# A nanobody against a halobacterial output domain

The starting design was a 119-residue nanobody that lay against its target with framework residues as well as its binding loops, the CDRs. The target was a halobacterial output domain-containing protein from Natrialbaceae, possibly a single domain of it. Nothing here was measured: all structures and effects on binding were predicted.

Target sequence: MSAVTQSPRYTEISVSDHAYERWAERSSRPKLNPRVAWLEAIPVDYPSAKPPAEYARYHEVTEMILLADPNGRLVTCIPLEHRSQNEQQYVRSQVTDE

Starting nanobody: EVQLVESGGGLVQAGGSLRLSCAASGFTVSDYRTGWYRQAPGKQRVVVASIDTEGDPAYANSVKGRFTISRDNAKNTVYLQMNSLKPEDTAVYYCARVIELPDSVSISWGQGTQVTVSS

Predicted structure:
């Protein structure tokens, strides 16, 4: 029996106009649907997130930080390479096995 | 009925190679984004590689240069060639079909195949 279960909460994440614009401008894969990127991304602790963003994920293929509010709305996305070296290291340490 | 059946997993020494296969039925692999995800014990399932309808691949940084996704449309099969394997590649590997709908995303998963890399 195959378990077809992934947390379905995020398969219907909404994407704000702002987040679409940031994705199109900044992603190495601008044609990839940001909803797919959210699904593929790994939850990370990202202390620099500002309200309304409360949830952060890191999408490794594009190296983007994806920020969502409590209502499941993607509010922005940020290339990790635009962040300080300390932030980059902190995020990468959460998704990289040493 | 849509089915994705992974095979080719196993135990391999670090530095070794494996080739995973995902035999698809109930849909044509070139009509959808497909990919490989992996889940290590106690961790979330994460993307390893994907291939879109145009045949363009994408890779997680941790596997770039070591893994290659491909597909054989005649066999309706997606492959993952894994070279220079490391212990941190140890995980269950899942094949997936991704459907991008106007307002949502739907994913069909295979059952997974275990890959274990020993040092």
């Amino acid at each position: 029996m195959s378990a077809v279960t992934q947390s379905p909460r995020y398969t219907e994440i909404s994407v704000s106009d702002h987040a679409y614009e940031r994705w199109a401008e900044r992603s190495s894969r601008p044609k990839l649907n940001p909803r797919v990127a959210w699904l593929e991304a790994i939850p990370v602790d990202y202390p620099s997130a500002k309200p309304p963003a409360e949830y952060a994920r890191y999408h490794e293929v594009t190296e983007m930080i994806l920020l969502a509010d409590p209502n499941g709305r993607l509010v922005t996305c940020i290339p990790l390479e635009h962040r300080s070296q300390n932030e980059q290291q902190y995020v990468r340490s959460q998704v990289t096995d040493e | 009925e849509v089915q994705l059946v992974e095979s080719g997993g196993g135990l391999v020494q670090a530095g070794g190679s494996l080739r995973l296969s995902c035999a698809a039925s109930g849909f044509t692999v070139s009509d959808y984004r497909t990919g490989w995800y992996r889940q290590a014990p106690g961790k979330q399932r994460v993307v390893v590689a994907s291939i879109d309808t145009e045949g363009d691949p994408a890779y997680a940084n941790s596997v770039k240069g070591r893994f290659t996704i491909s597909r054989d449309n005649a066999k309706n099969t997606v492959y993952l060639q894994m070279n220079s394997l490391k212990p941190e590649d140890t995980a269950v590997y899942y094949c997936a079909r991704v459907i991008e709908l106007p307002d949502s995303v739907s994913i069909s998963w295979g059952q997974g195949t275990q890959v274990t890399v020993s040092s």

Residues are numbered sequentially along each chain, not by an antibody convention. In the binder's CDR3, V98, E100, V105 and I107 covered target N33 and the helical residues R35, V36 and L39. In CDR1, R33 rested on target L32, while in CDR2, P57 made a backbone hydrogen bond with target R29. From the framework, Y37 and N61 hydrogen-bonded to target E40 and E63, respectively, V46 lay against target I42, and K43 formed a salt bridge with target D97.

Each trial made edits to the best binder so far, called the reference.

## Trial 1: R33S/I107V

These edits shortened binder R33, which lay on target L32, and binder I107, which lay on target L39. Placed in the reference, they shifted predicted binding unfavorably and were not kept. No reliable pose emerged. Both smaller side chains may have covered the target leucines less well.

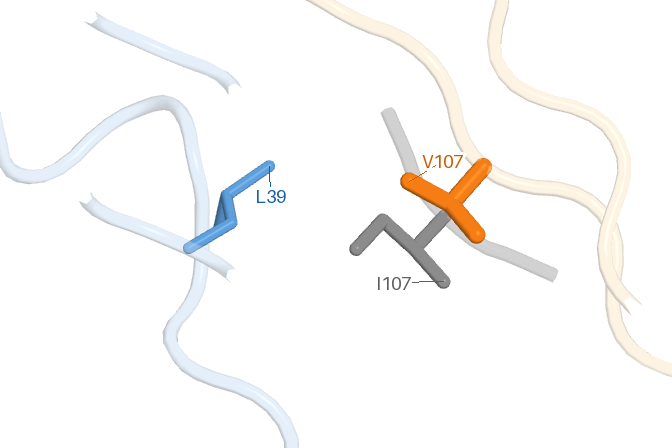
Binder edit I107V beside target L39, with the old side chain gray, the new one orange and the target blue. Here and below, any dashes link polar atoms that lie close in one sampled model; the description keeps to bonds found in a majority of the models.

## Trial 2: R33F/P102N/D103N/S104I

Binder R33, on target L32, became aromatic, and three CDR3 residues changed. All three had grazed target R35, with S104 also brushing target T11 and E12. With these edits installed, the nanobody was predicted to be an inferior binder, and the reference stood. The variant could not be placed with confidence, so no particular contact could be blamed, though removing a proline may have loosened the loop.

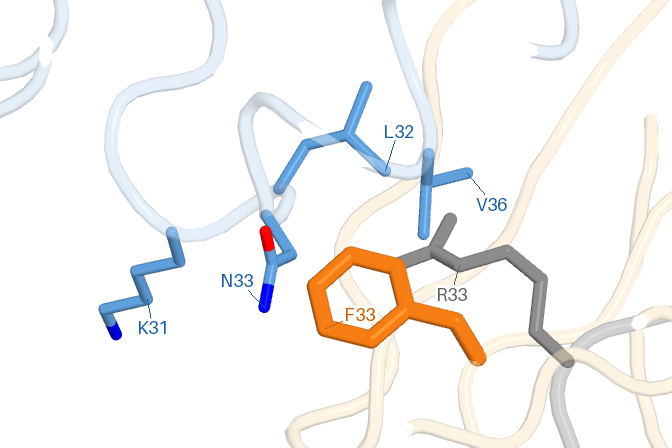
Binder edit R33F with target K31, L32, N33 and V36.

## Trial 3: E54D/Y59W/I99T/D103N

Binder E54 in CDR2 and I99 in CDR3 had no steady partners, while Y59 skimmed target V61 and D103 skimmed target R35. Introducing the four edits raised predicted binding greatly, and the variant became the reference.

The new D54 formed a salt bridge with target K31, as did the binder's unchanged D52 and D56. Aspartate is one methylene shorter than glutamate, which may have let the carboxylates gather around this loop lysine. Binder W59 only brushed target R29 and V61, N103 brushed target E12 and R35, and T99 found no steady partner. The acidic cluster was the most visible explanation, although no edit was tested alone.

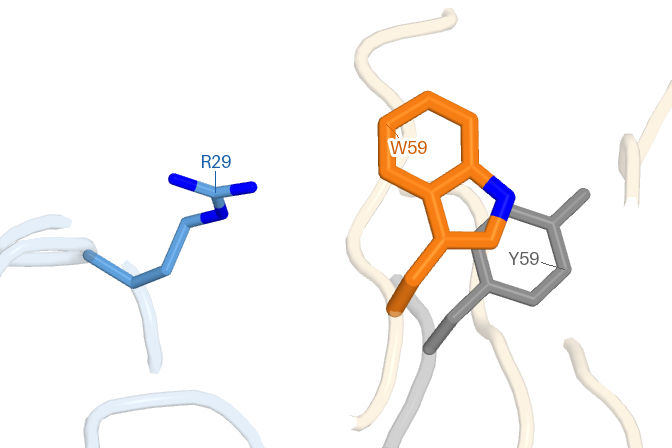
Binder edit Y59W with target R29.

## Trial 4: A58G/V98A/E100V/S104K

In the new reference, binder A58 rested on target R29, V98 on target V36 and S104 on target E12. Binder E100 hydrogen-bonded to target N33 and also lay against target V36. The variant with all four replaced lost much of its predicted affinity and was dropped. Its pose was uncertain. Glycine and alanine plausibly offered too little packing surface, and a valine side chain could not reproduce the glutamate's hydrogen bond.

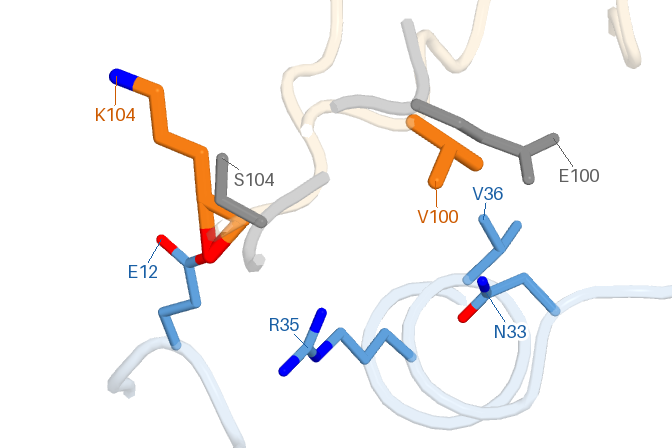
Binder edits E100V/S104K with target E12, N33, R35 and V36.

## Trial 5: W59Y/N103Y

Binder W59, in light contact with target R29 and V61, reverted to tyrosine. Binder N103, at the fringe of target E12 and R35, also became tyrosine. Computed affinity declined from the reference, which was retained. Y59 kept the same faint contacts, and Y103 grazed only target R35. Such small differences did not explain the result.

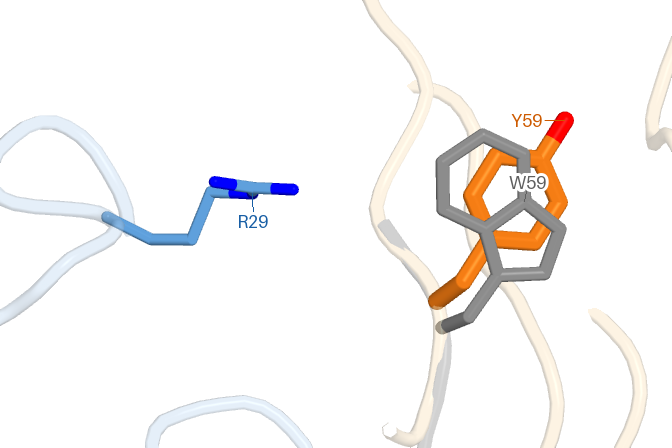
Binder edit W59Y with target R29.

## Trial 6: S106T/I107F

In CDR3, binder S106 had no lasting contact, and I107 sat against target L39. Placed in the reference, S106T/I107F shifted predicted binding favorably, and both edits were carried forward.

F107 still lay on target L39, and T106 remained without a partner. Elsewhere, binder N61 gained a backbone-to-backbone hydrogen bond with target E60, and binder P102 a backbone hydrogen bond to target R35. The broad phenyl ring may have seated the binder better on the helix, but the β-branched threonine could also have helped by stiffening the chain.

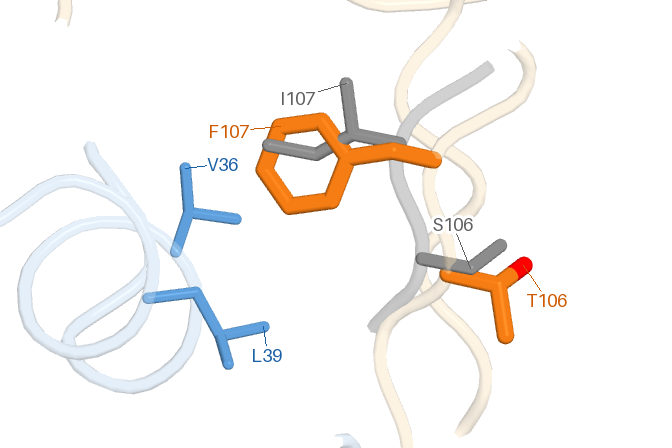
Binder edits S106T/I107F with target V36 and L39.

## Trial 7: P57E/E100T/V105Y/F107Y

Binder P57 now only grazed target R29. The other edited residues were more engaged: E100 with target N33 and V36, V105 with target R35, V36 and L39, and F107 with target L39. With the edits installed, the nanobody was modelled as a far inferior binder and was set aside. No dependable pose was found. Tyrosine may have been too large for the site of V105, and threonine too short to reach target N33.

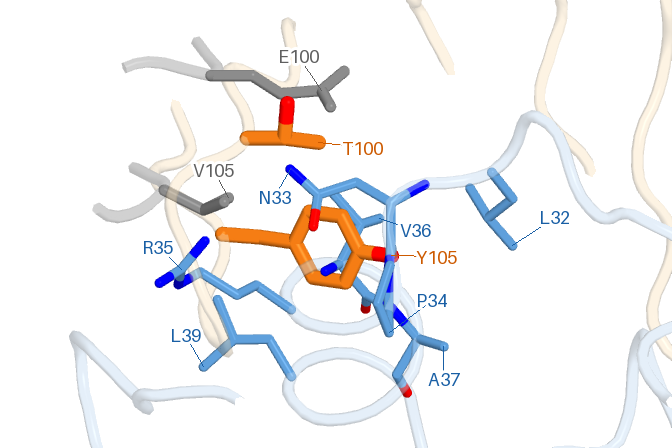
Binder edits E100T/V105Y, laid onto the earlier design's pose, with target residues including N33, R35, V36 and L39.

## Trial 8: R33V/P102D

Binder R33 covered target L32, and the backbone of P102 was hydrogen-bonded to target R35. Introducing R33V/P102D lowered predicted binding sharply, leaving the reference unchanged. The new contacts could not be established. Valine lacks the reach of arginine, and the proline may have held CDR3 in a shape suited to its hydrogen bond.

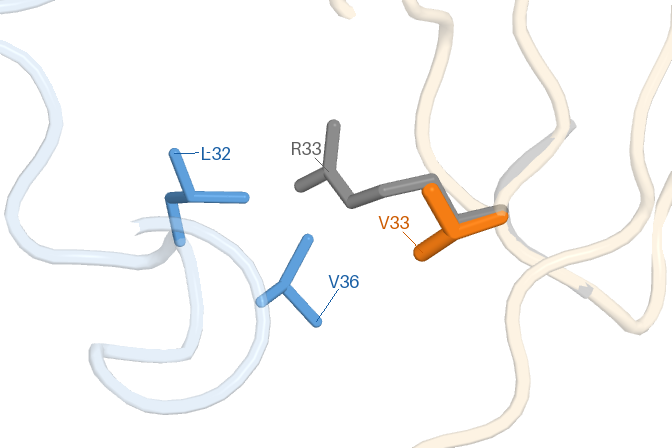
Binder edit R33V, laid onto the earlier design's pose, with target L32 and V36.

## Trial 9: N103E/F107A

Binder N103, lightly touching target E12 and R35, became acidic, and F107, on target L39, was cut back to alanine. The variant suffered a large loss of predicted affinity and was discarded.

The pose shifted. A107 scarcely reached target L39, and E103 skimmed target I13 and R35. Binder V98 now met target L39, but binder R33 left target L32, V47 left target V61, and Y37 lost its hydrogen bond to target E40. These distant losses suggested that the ring had helped to position the whole binder, although the added charge may have contributed.

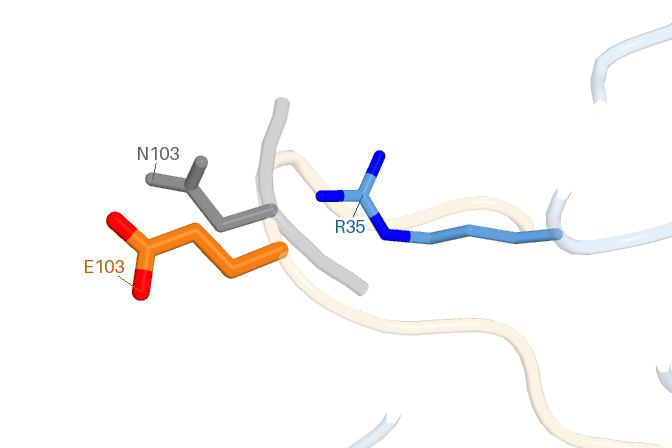
Binder edit N103E with target R35.

## Trial 10: D52F/D56S/S104T/F107L

Binder D52 and D56 formed salt bridges with target K31, while S104 lay against target E12 and F107 against target L39. With all four edited, computed affinity fell far below that of the reference, which stayed in place. The pose was unresolved. Neither phenylalanine nor serine can pair with a lysine's charge, so dismantling the acidic cluster was a likely cause.

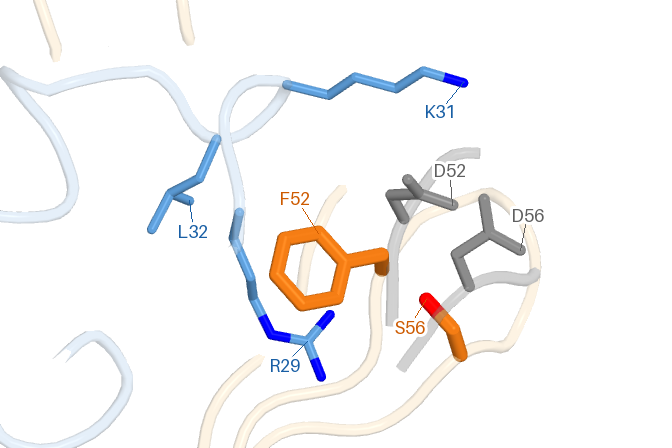
Binder edits D52F/D56S with target R29, K31 and L32.

## Trial 11: R33G/P57Q

This trial removed the side chain of binder R33, on target L32, and replaced P57, in glancing contact with target R29. In the reference, the pair shifted predicted binding very unfavorably and was not adopted. No trustworthy placement resulted. Besides giving up the arginine's packing, adding a glycine and removing a proline may have made CDR1 and CDR2 too flexible.

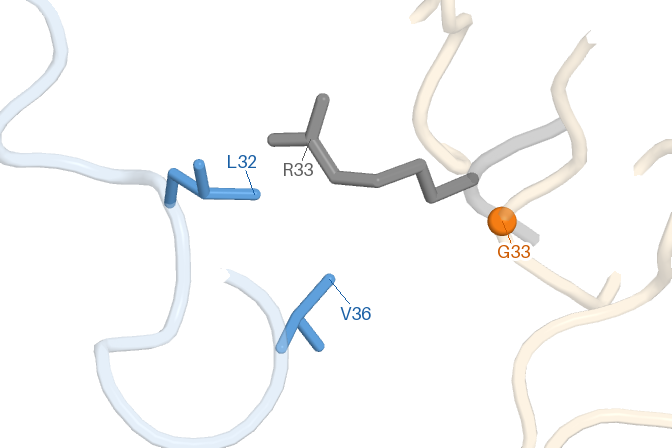
Binder edit R33G with target L32 and V36.

## Trial 12: D56R/W59G

The charge of binder D56, paired with target K31, was reversed. Binder W59, which brushed target R29, E60 and V61, became glycine. So edited, the nanobody was predicted to be a much poorer binder and was not kept.

R56 put a positive charge close to target K31, and binder D52 and D54 lost their salt bridges too. G59 grazed only target V61, and the backbone bond between binder N61 and target E60 disappeared. Repulsion probably disrupted the whole cluster, while losing the tryptophan may have unsettled the adjoining backbone.

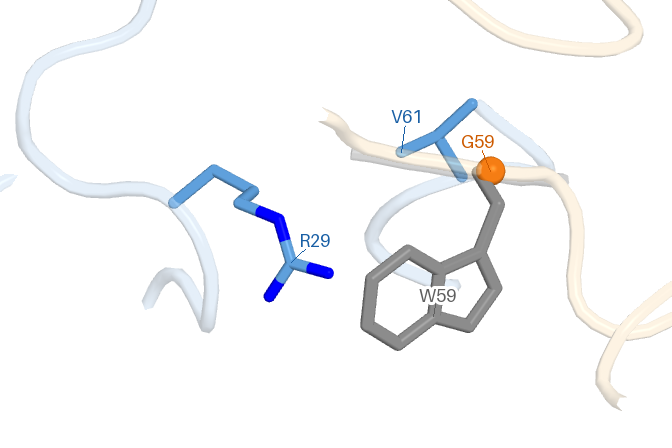
Binder edit W59G with target R29 and V61.

## Trial 13: N103D/F107I

Two binder residues returned to their starting identities: N103, which skimmed target E12 and R35, and F107, which covered target L39. Introducing the reversions lowered predicted binding greatly, and the reference held.

D103 kept the same light contacts, but the pose moved, leaving I107 faintly touching target Q6 and P8 instead of L39. The backbone hydrogen bonds gained in trial 6 were lost. They had thus appeared and vanished along with the phenylalanine, which supported a positioning role for the ring without isolating it.

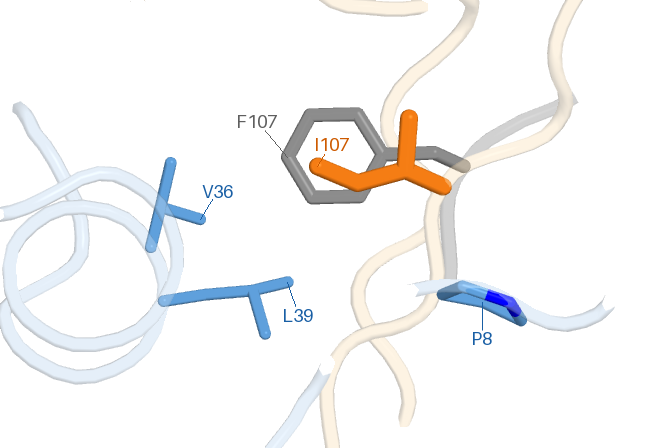
Binder edit F107I with target P8, V36 and L39.

## Trial 14: E100H/V105Q

Binder E100 hydrogen-bonded to target N33 and leaned on target V36, while V105 nestled among target R35, V36 and L39. The E100H/V105Q variant lost predicted affinity heavily and was dropped. It had no well-defined pose. A polar amide probably suited the valine's largely nonpolar site poorly, and histidine may not have matched the glutamate's bonding geometry.

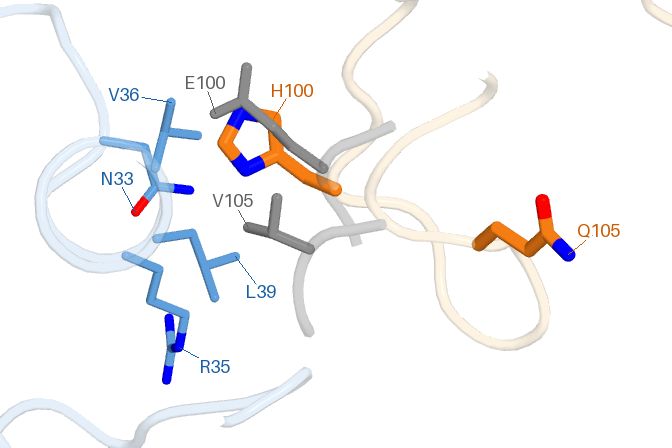
Binder edits E100H/V105Q, laid onto the earlier design's pose, with target N33, R35, V36 and L39.

## Trial 15: P57D/E100S/V105E/F107L

The positions of trial 7 changed again: binder P57 near target R29, E100 on target N33 and V36, and V105 and F107 on the target helix. Modelled affinity declined steeply from the reference, which was retained. The variant could not be reliably positioned. Placing a carboxylate against target V36 and L39 may have been costly despite the nearby target R35, and serine and leucine offered less reach than the residues they replaced.

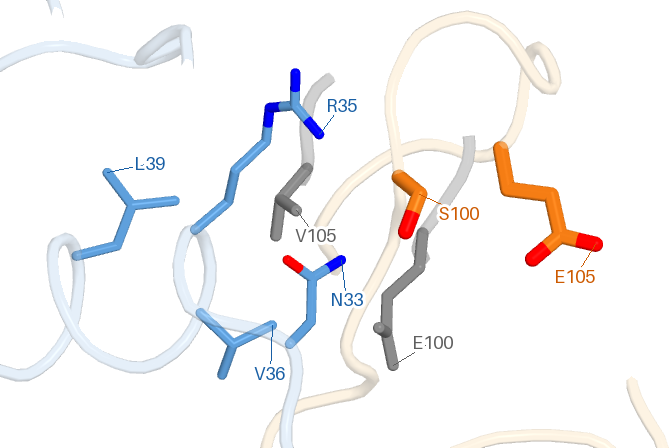
Binder edits E100S/V105E, laid onto the earlier design's pose, with target N33, R35, V36 and L39.

## Trial 16: R33F/N103D

Binder R33, on target L32, became phenylalanine, and N103, near target E12 and R35, became aspartate. Placed in the reference, the edits shifted predicted binding strongly for the worse and were not carried forward. No firm pose emerged. Hydrophobic bulk may have been no substitute for arginine's flexible, charged side chain, but the effect of N103D could not be separated.

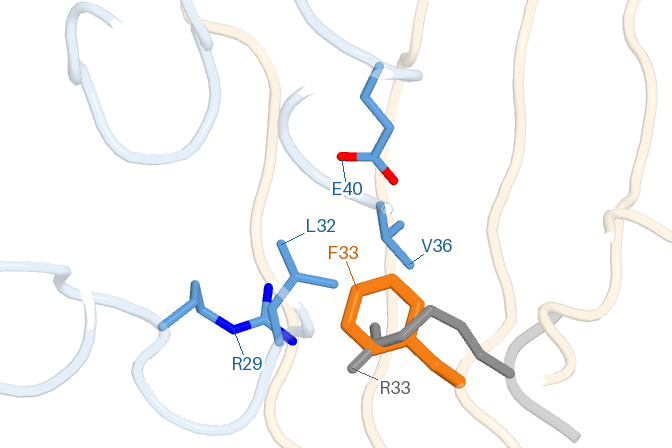
Binder edit R33F with target R29, L32, V36 and E40.

## Trial 17: R33Y/V98W

Aromatic residues replaced binder R33, on target L32, and V98, on target V36. With both installed, the nanobody was expected to be a far inferior binder, and the reference stood. Its contacts remained uncertain, but large rings may have crowded this part of the interface.

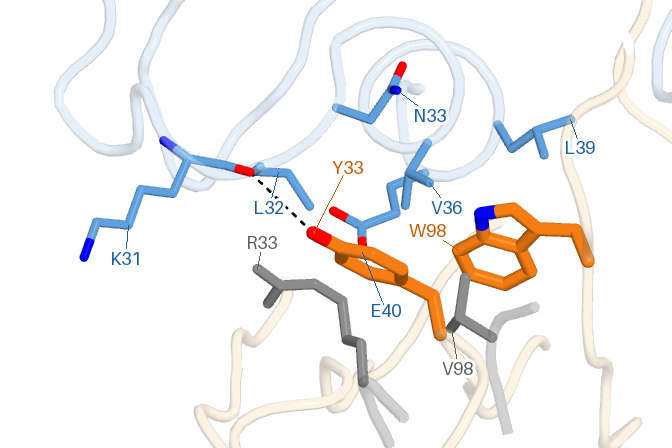
Binder edits R33Y/V98W with target K31, L32, N33, V36, L39 and E40.

## The final design

The best design overall came from trial 6. It carried E54D/Y59W/I99T/D103N/S106T/I107F, had a confidently modelled interface, and was predicted to bind far better than the start.

Final nanobody: EVQLVESGGGLVQAGGSLRLSCAASGFTVSDYRTGWYRQAPGKQRVVVASIDTDGDPAWANSVKGRFTISRDNAKNTVYLQMNSLKPEDTAVYYCARVTELPNSVTFSWGQGTQVTVSS

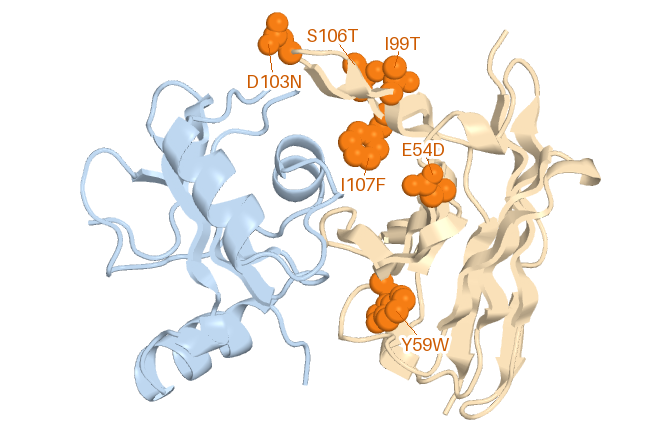
The whole final complex, with the target pale blue, the binder pale orange and the side chains that differ from the start as orange spheres.

## What this target wants from a binder

The predictions favored acidic side chains around target K31, supplied by binder D52, D54 and D56. On the helix bearing target V36 and L39, they favored nonpolar residues of matched size: compact valines at binder positions 98 and 105 and phenylalanine at 107. Alongside these, the best design kept binder R33 on target L32, E100 hydrogen-bonded to target N33, and P102 bonded through its backbone to target R35. Binder W59 and N103 also featured, though their light contacts did not show why. The framework, including Y37, K43, V46, V47 and N61, completed the interface, but alternatives there were not tested.

The predictions disfavored variants that removed or reversed charge in the acidic cluster, put polar or bulky residues at binder position 105, resized V98, or replaced R33, E100, P102 or F107. Because every trial combined edits, these preferences describe patterns across variants rather than the isolated effect of any one residue.